Engineer: How does an antibody grip a surface where exposed tryptophan, proline and methionine sit among charged side chains? It has to cover the greasy parts without leaving a buried charge unpaired. The target is thioredoxin from Paenibacillus, and the binder is an Fv.

Target sequence: MAIQHATDQNFNQLVQGNGVTVVNFWASWCGPCRMYAPILEAFANEAEGKVSVIKVNVDENPVTSAQYSIMSIPSTLIFQNSTLKYKETGILPARTLRTLVTGEAE

Starting design: VH: QVQLVQSGAEVKKPGASVKVSCKGSGYTFTIEGIHWVRQAPGQRLEWIGEIYPRDGYTRYNQKFKGRVTLTVDISASTAYMELSSLRSEDTAVYYCARIEGRKGGMSIWGQGTLVTVSS VL: DVVMTQSPLSLPVTPGEPASISCRSSQSLVAEDGKNLLNWYLQKPGQSPQLLIYGASKRFSGVPDRFSGSGSGTDFTLKISRVEAEDVGVYYCMQFKDLTDTFGQGTKVEIK

Predicted starting complex, target first:
Amino acid sequence: MAIQHATDQNFNQLVQGNGVTVVNFWASWCGPCRMYAPILEAFANEAEGKVSVIKVNVDENPVTSAQYSIMSIPSTLIFQNSTLKYKETGILPARTLRTLVTGEAE
Amino acid sequence: QVQLVQSGAEVKKPGASVKVSCKGSGYTFTIEGIHWVRQAPGQRLEWIGEIYPRDGYTRYNQKFKGRVTLTVDISASTAYMELSSLRSEDTAVYYCARIEGRKGGMSIWGQGTLVTVSS
Amino acid sequence: DVVMTQSPLSLPVTPGEPASISCRSSQSLVAEDGKNLLNWYLQKPGQSPQLLIYGASKRFSGVPDRFSGSGSGTDFTLKISRVEAEDVGVYYCMQFKDLTDTFGQGTKVEIK
Repeated sequence: MAIQHATDQNFNQLVQGNGVTVVNFWASWCGPCRMYAPILEAFANEAEGKVSVIKVNVDENPVTSAQYSIMSIPSTLIFQNSTLKYKETGILPARTLRTLVTGEAE
Repeated sequence: QVQLVQSGAEVKKPGASVKVSCKGSGYTFTIEGIHWVRQAPGQRLEWIGEIYPRDGYTRYNQKFKGRVTLTVDISASTAYMELSSLRSEDTAVYYCARIEGRKGGMSIWGQGTLVTVSS
Repeated sequence: DVVMTQSPLSLPVTPGEPASISCRSSQSLVAEDGKNLLNWYLQKPGQSPQLLIYGASKRFSGVPDRFSGSGSGTDFTLKISRVEAEDVGVYYCMQFKDLTDTFGQGTKVEIK
């Protein structure tokens, strides 16, 4: 599955339902966001069919960014069964992403 | 007032190393990335790399891979660039610069540090 | 690496006249969100560089409106509508889409 890009209008629908959704808040001018993108792409490919990965551009989606108090980017939110479980700032290694989406502590 | 103040000029022999400091003030040091850019006499600006103090993640110009190391001391609000195995062509003015928030440009620059490499 | 090519490399101007500087990239600088990841800097004689234009076309705070940037993709232009004496220096375009940021050669603007 390709990574989906959410908008202020469809974000809530995209994180609803059963399962796990990883959300990345980003902007094109953000240096660390460019470093994080290939990690997210690789993760999305390996988690295909199990985990949804979506991106939210903070310049184009201020309502969603404000709703979750996104104060710095990149930020990663992880929803499980429509409930926000984790909010992390910065670049997350692939191992951390795997751990967070399974719900298992190391 | 946001400022970046760099360490003073250095004269080095080929094969040595140099470590240039860049102290930030007037802002929260951990929020923004620090870039390093150099300019040899009469030449264009050349990007060396960047470091993000909060995460410690670095990005380097491949030209300098293996010879440059970027670090930070958060408690001192200071970034460092260390360049090893110096050559005469490394003679340049070295600048640190900070990204301007969500505008995405290097808006605050240090005064520059002249590094001269000569036998 | 993305190669940035500026023209002209030297631009003598008479005060009050316009100046135009071209910058071409070897690859498109358009990001996933449609923004151009290109900035313009000015280095005045004896000074550190200063940011003029970000995102190809937006003036940085405090930059006079006689400066304007335009272009998209691979072709970009910086214009000075009426050059003043304090505008002398070397102008650089810089791309930051690639993993290695790169500058153009610089365009030296000077009073003739």

Analyst: The structures here are computed, and every effect on binding is a prediction drawn from them, not a measurement. HC and LC mark the binder's heavy and light chains, each numbered sequentially instead of by an antibody scheme.

Engineer: What does HC R102Y, in CDR-H3, do?

Analyst: It is predicted to be harmful. HC R102 lies against target W29, and the tyrosine candidate has no reliable pose. Arginine's flexible stem and flat, positive tip may suit that indole better than a rigid phenol does. The arginine stays.

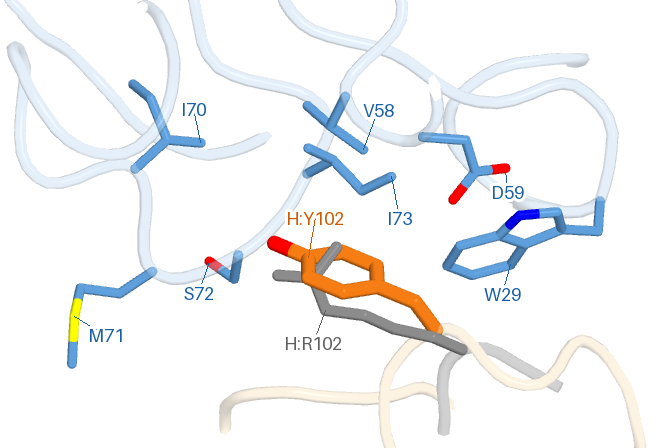
HC R102Y near target W29, D59 and S72, with the old side chain gray, the new one orange and target residues blue. Here and below, any dashes link polar atoms that lie close in one sampled model; a bond that most other predictions lack is treated as absent in the text.

Engineer: What about HC R54G and HC G104S together with LC K35V?

Analyst: That candidate ranks lower, so the start remains the best design so far. HC R54 in CDR-H2 hydrogen-bonds to target S72, HC G104 in CDR-H3 grazes target W29, and LC K35 in CDR-L1 forms a salt bridge with target D59. Glycine and valine cannot supply those polar side-chain bonds, which may explain the loss, but the new pose is uncertain and no single mutation can be blamed.

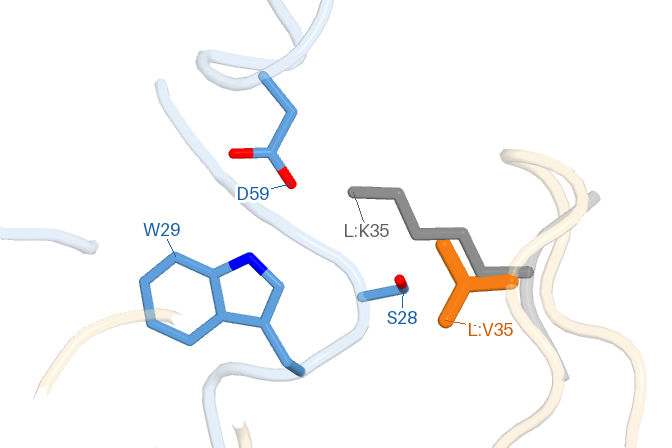
LC K35V laid onto the earlier design's pose, near target S28, W29 and D59.

Engineer: And HC D55Q, in CDR-H2?

Analyst: Predicted binding is improved, and the mutation is carried forward. The aspartate only brushes target G90 and I91, and the glutamine makes no lasting contact, so contacts don't explain the gain. Removing a charge beside a nonpolar patch might help.

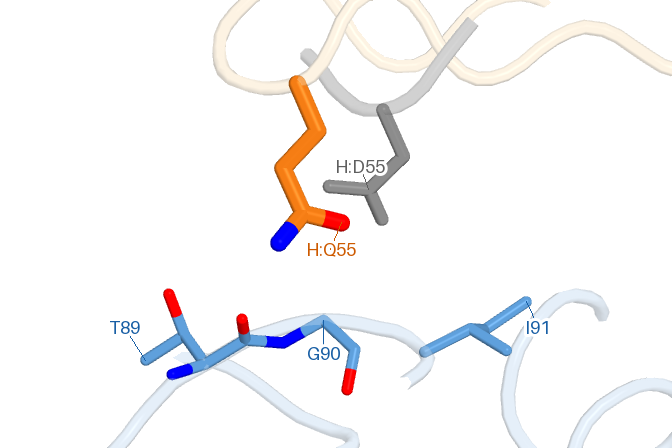
HC D55Q beside target T89, G90 and I91.

Engineer: Suppose HC Y57L and LC D33R are added to that.

Analyst: The pair is predicted to be severely damaging and is dropped. In the best design so far, HC Y57 in CDR-H2 rests on target P32 and I91. LC D33 in CDR-L1 sits against target W26 and hydrogen-bonds to target S28 and N57. With target E60 nearby, reversing its charge looks attractive, but a long arginine cannot accept hydrogen bonds as aspartate does. That is only a possible cause, since both residues change and the candidate cannot be placed with confidence.

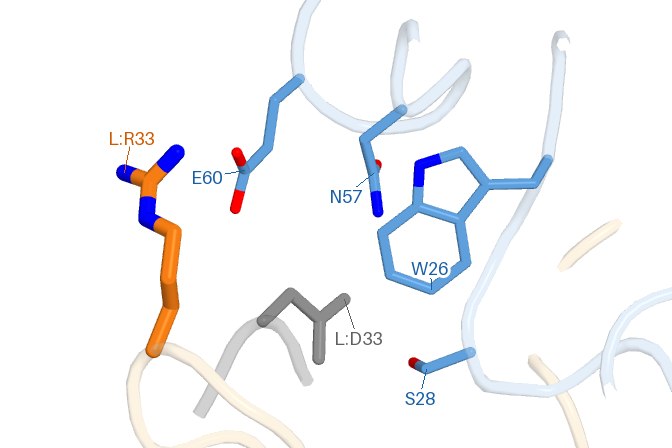
LC D33R laid onto the earlier design's pose, among target W26, S28, N57 and E60.

Engineer: How do HC Y52F and LC F96E fare?

Analyst: This candidate is predicted to bind more weakly, and neither is kept. HC Y52 in CDR-H2 leans on target P32, while LC F96 in CDR-L3 lies against target W29 and R34, with a backbone hydrogen bond to the latter. One mutation removes a hydroxyl, and the other replaces a nonpolar ring with a charge that may be costly to bury. Without a dependable pose, the cause stays open.

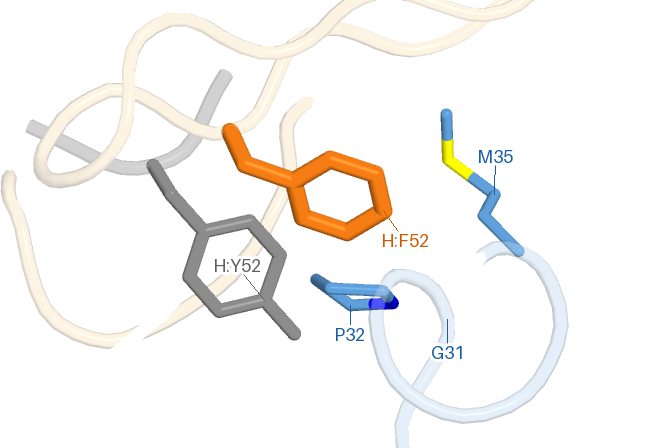
HC Y52F near target G31, P32 and M35.

Engineer: What happens with HC Y52W plus HC Y57V?

Analyst: Together they are predicted to be advantageous, and both are retained. HC W52 extends the tyrosine's contact with target P32 to target W29 and C30. HC V57 keeps target P32 and I91 and adds target M35. Nearby, HC Q55 now meets target G90 and hydrogen-bonds to the backbone of target I73. A larger ring with a smaller neighbor may fit this nonpolar surface better, though the credit belongs to the pair.

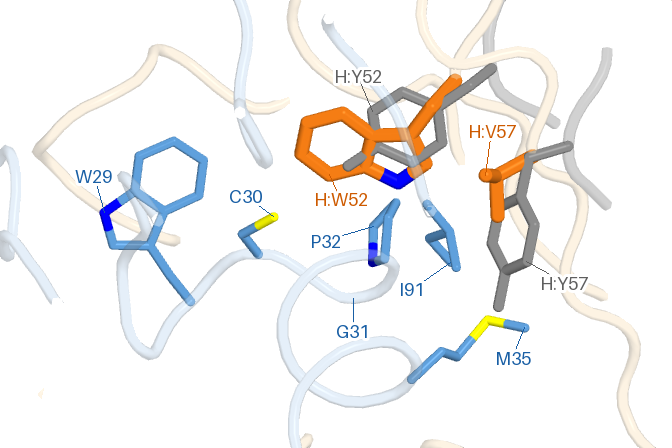
HC Y52W and HC Y57V with target W29, C30, P32, M35 and I91.

Engineer: Take HC G33L in CDR-H1 with HC I99E in CDR-H3.

Analyst: That ranks higher and becomes the best design so far. Where glycine has no stable contact, HC L33 covers target G31, P32 and M35. HC I99 only skims target W29, whereas the glutamate forms a salt bridge with target R34 and a hydrogen bond to the backbone of target G31. Both nonpolar filling and charge pairing plausibly contribute.

The pose also shifts. HC E50 reaches target M35, and HC W52 trades target W29 for target G90 and I91. HC Q55 loses its bond to target I73, and HC V57 leaves target P32.

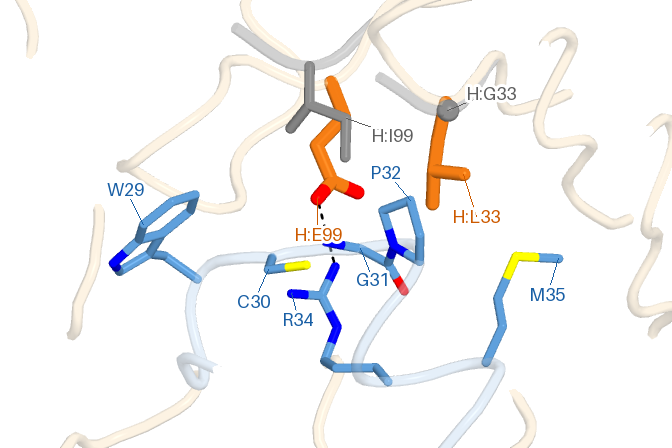
HC G33L and HC I99E near target G31, P32, R34 and M35, with the old binder laid onto the new pose.

Engineer: What of HC G104A, LC N36D and LC F96I together?

Analyst: The combination is predicted to be helpful, and all three go forward. Alanine's added methyl lets HC A104 settle against target W29, which glycine hardly reaches. LC position 36, in CDR-L1, has no consistent target contact before or after. LC I96 retains only a trace of the phenylalanine's packing against target R34, and HC E99 loses its bond to target G31. These mixed changes don't identify the source of the gain.

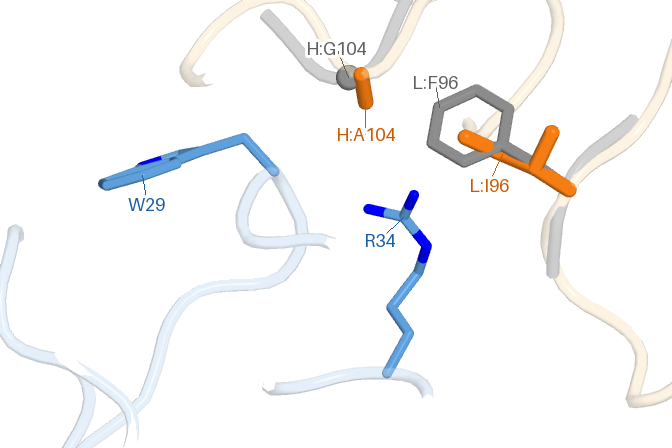
HC G104A and LC F96I beside target W29 and R34.

Engineer: What if HC L33G is made alone?

Analyst: Predicted binding is sharply reduced, so leucine stays. Glycine gives up the packing on target G31, P32 and M35, and the pose moves. HC W52 loses target G90 and I91, HC E50 loses target M35, and HC R59 approaches the like charge of target R34. HC Q55 and HC V57 regain earlier contacts, evidently without compensating. The leucine seems both to fill space and to hold its neighbors in position on the target.

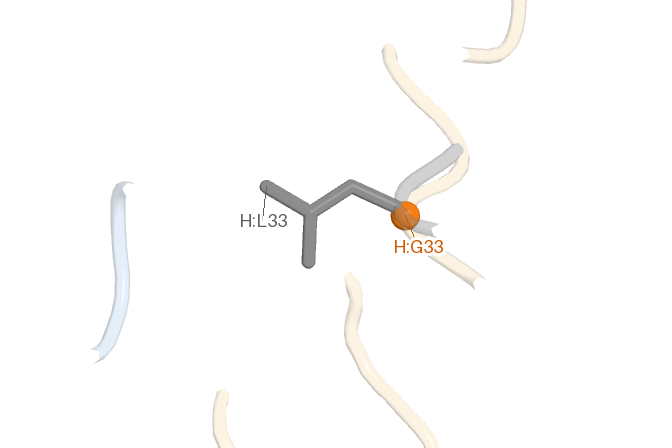
HC L33G, with the old binder laid onto the new pose and no target residue close enough to be drawn.

Engineer: How about HC E32F, HC W52Y and HC T58A?

Analyst: This set is predicted to be harmful and is left behind. HC position 32, in CDR-H1, has no firm contact either way, and HC position 58, in CDR-H2, stays at the fringe of target M35. HC Y52 keeps target P32 but exchanges target G90 and I91 for target M35. HC R54 loses a hydrogen bond to target T89, while HC R59 gains one to the backbone of target R34. This candidate alone cannot show which mutation is responsible.

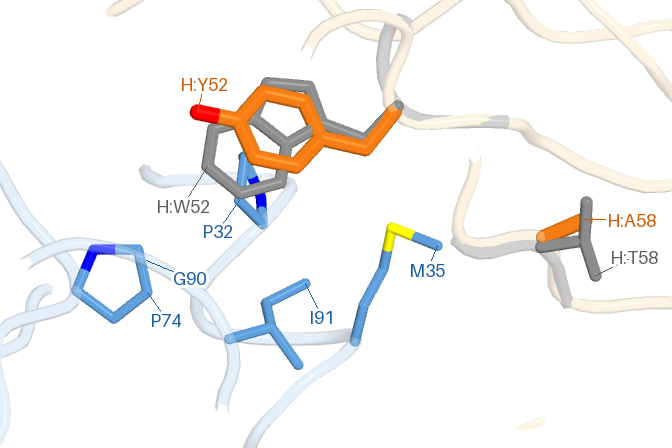
HC W52Y and HC T58A near target P32, M35, G90 and I91.

Engineer: And LC L99A, in CDR-L3?

Analyst: It is predicted to be harmless, but brings no gain and isn't adopted. Leucine rests on target P38, and the shorter alanine loses that contact, while HC R59 comes near target R34. The packing on that proline apparently contributes little.

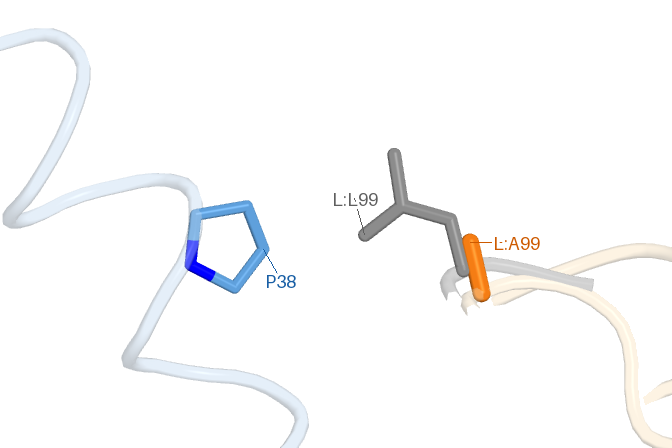
LC L99A beside target P38.

Engineer: What does HC W52Y do alongside HC G101D?

Analyst: Predicted binding is essentially unchanged, and the best design so far stands. Tyrosine holds target P32 and I91, losing target G90 but adding target M35. HC D101 in CDR-H3 just reaches target W29, where glycine has no regular contact, and HC R54 again loses target T89. In this setting, either aromatic ring seems able to cover the patch.

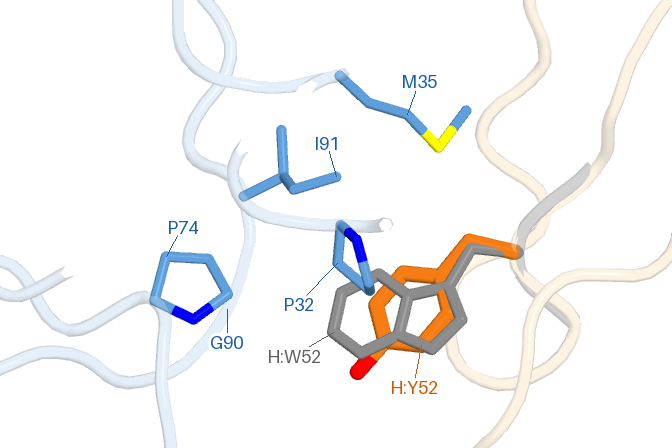
HC W52Y among target P32, M35, G90 and I91.

Engineer: And HC T58A by itself?

Analyst: It is predicted to be tolerated, ranking about level, and threonine is kept. Both residues merely graze target M35, which may be why trimming the side chain matters little, even though HC V57 slips off target I91.

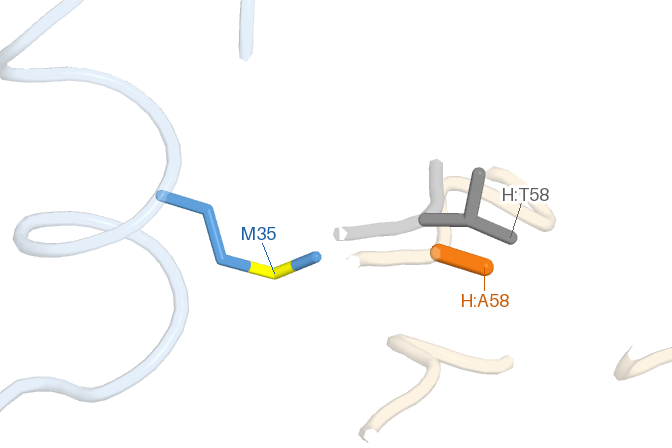
HC T58A next to target M35.

Engineer: What about HC E32F combined with HC T58A?

Analyst: That candidate is predicted to bind more weakly and is set aside. Since HC T58A alone is neutral, this points to HC E32F, at least in that pairing, and it may also account for the earlier loss with HC W52Y. The contacts offer no explanation: neither glutamate nor phenylalanine engages the target steadily, HC A58 still grazes target M35, and HC R59 gains a hydrogen bond to the backbone of target R34.

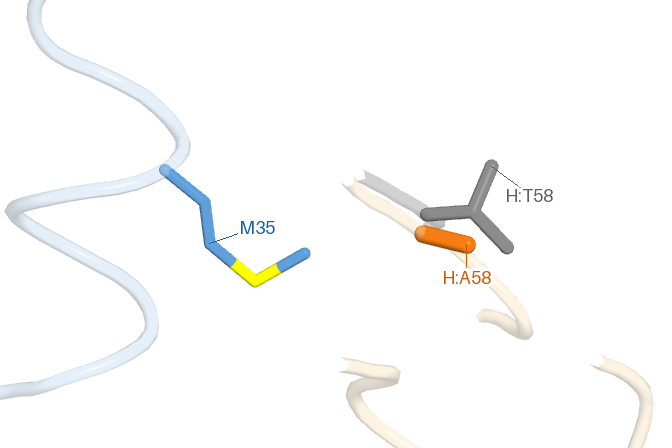
HC T58A in this candidate, with target M35.

Engineer: How do HC E50A in CDR-H2 and HC A104G come out?

Analyst: They leave predicted binding about the same and aren't carried forward. HC A50 and HC G104 make only glancing contact where the larger residues pack against target M35 and W29, respectively, and the glycine also brushes target R34. HC E99 recovers its bond to the backbone of target G31, while HC R54 loses target T89. Effects may offset each other, but the methyl of HC A104 doesn't look essential.

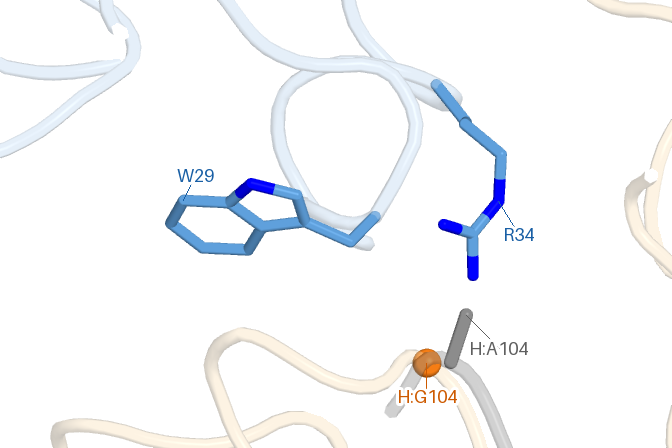
HC A104G near target W29 and R34.

Engineer: Which design is best overall?

Analyst: The one carrying HC G33L, Y52W, D55Q, Y57V, I99E and G104A, with LC N36D and F96I. It is predicted to bind far more tightly than the start, and its interface is modeled with confidence.

Final design: VH: QVQLVQSGAEVKKPGASVKVSCKGSGYTFTIELIHWVRQAPGQRLEWIGEIWPRQGVTRYNQKFKGRVTLTVDISASTAYMELSSLRSEDTAVYYCAREEGRKAGMSIWGQGTLVTVSS VL: DVVMTQSPLSLPVTPGEPASISCRSSQSLVAEDGKDLLNWYLQKPGQSPQLLIYGASKRFSGVPDRFSGSGSGTDFTLKISRVEAEDVGVYYCMQIKDLTDTFGQGTKVEIK

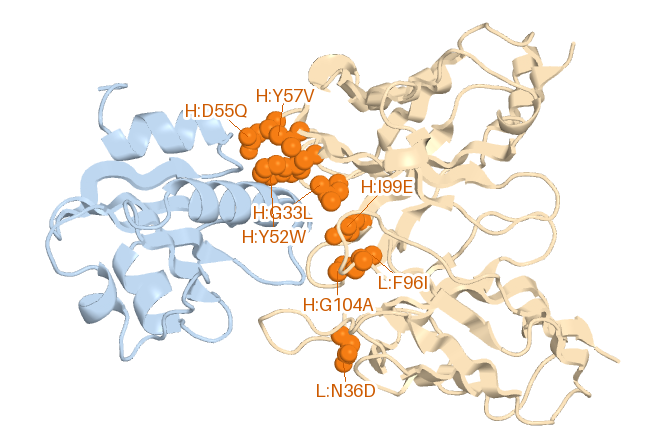
The whole final complex, with the target pale blue, the binder pale orange and side chains that differ from the start as orange spheres.

Engineer: So what does this target want from a binder?

Analyst: The predictions favor nonpolar cover over target G31, P32, M35 and I91. Leucine at HC 33 has the clearest support, accompanied by tryptophan or possibly tyrosine at HC 52 and a compact valine at HC 57. At HC 55 they prefer neutral glutamine to aspartate, and in the final model it hydrogen-bonds to the backbone of target I91.

Around that core, they favor arginine at HC 102 against target W29. The modeled rim pairs HC E99 with target R34, LC E32 with target K55 and H5, and LC D33 with target S28 and N57, though none of these acids is tested alone. HC 58 and LC 99 tolerate alanine.

The predictions argue against glycine at HC 33, tyrosine at HC 102 and probably phenylalanine at HC 32. On weaker evidence from combined mutations, they also discourage arginine at LC 33, glutamate at LC 96, and removing HC R54 and LC K35 together.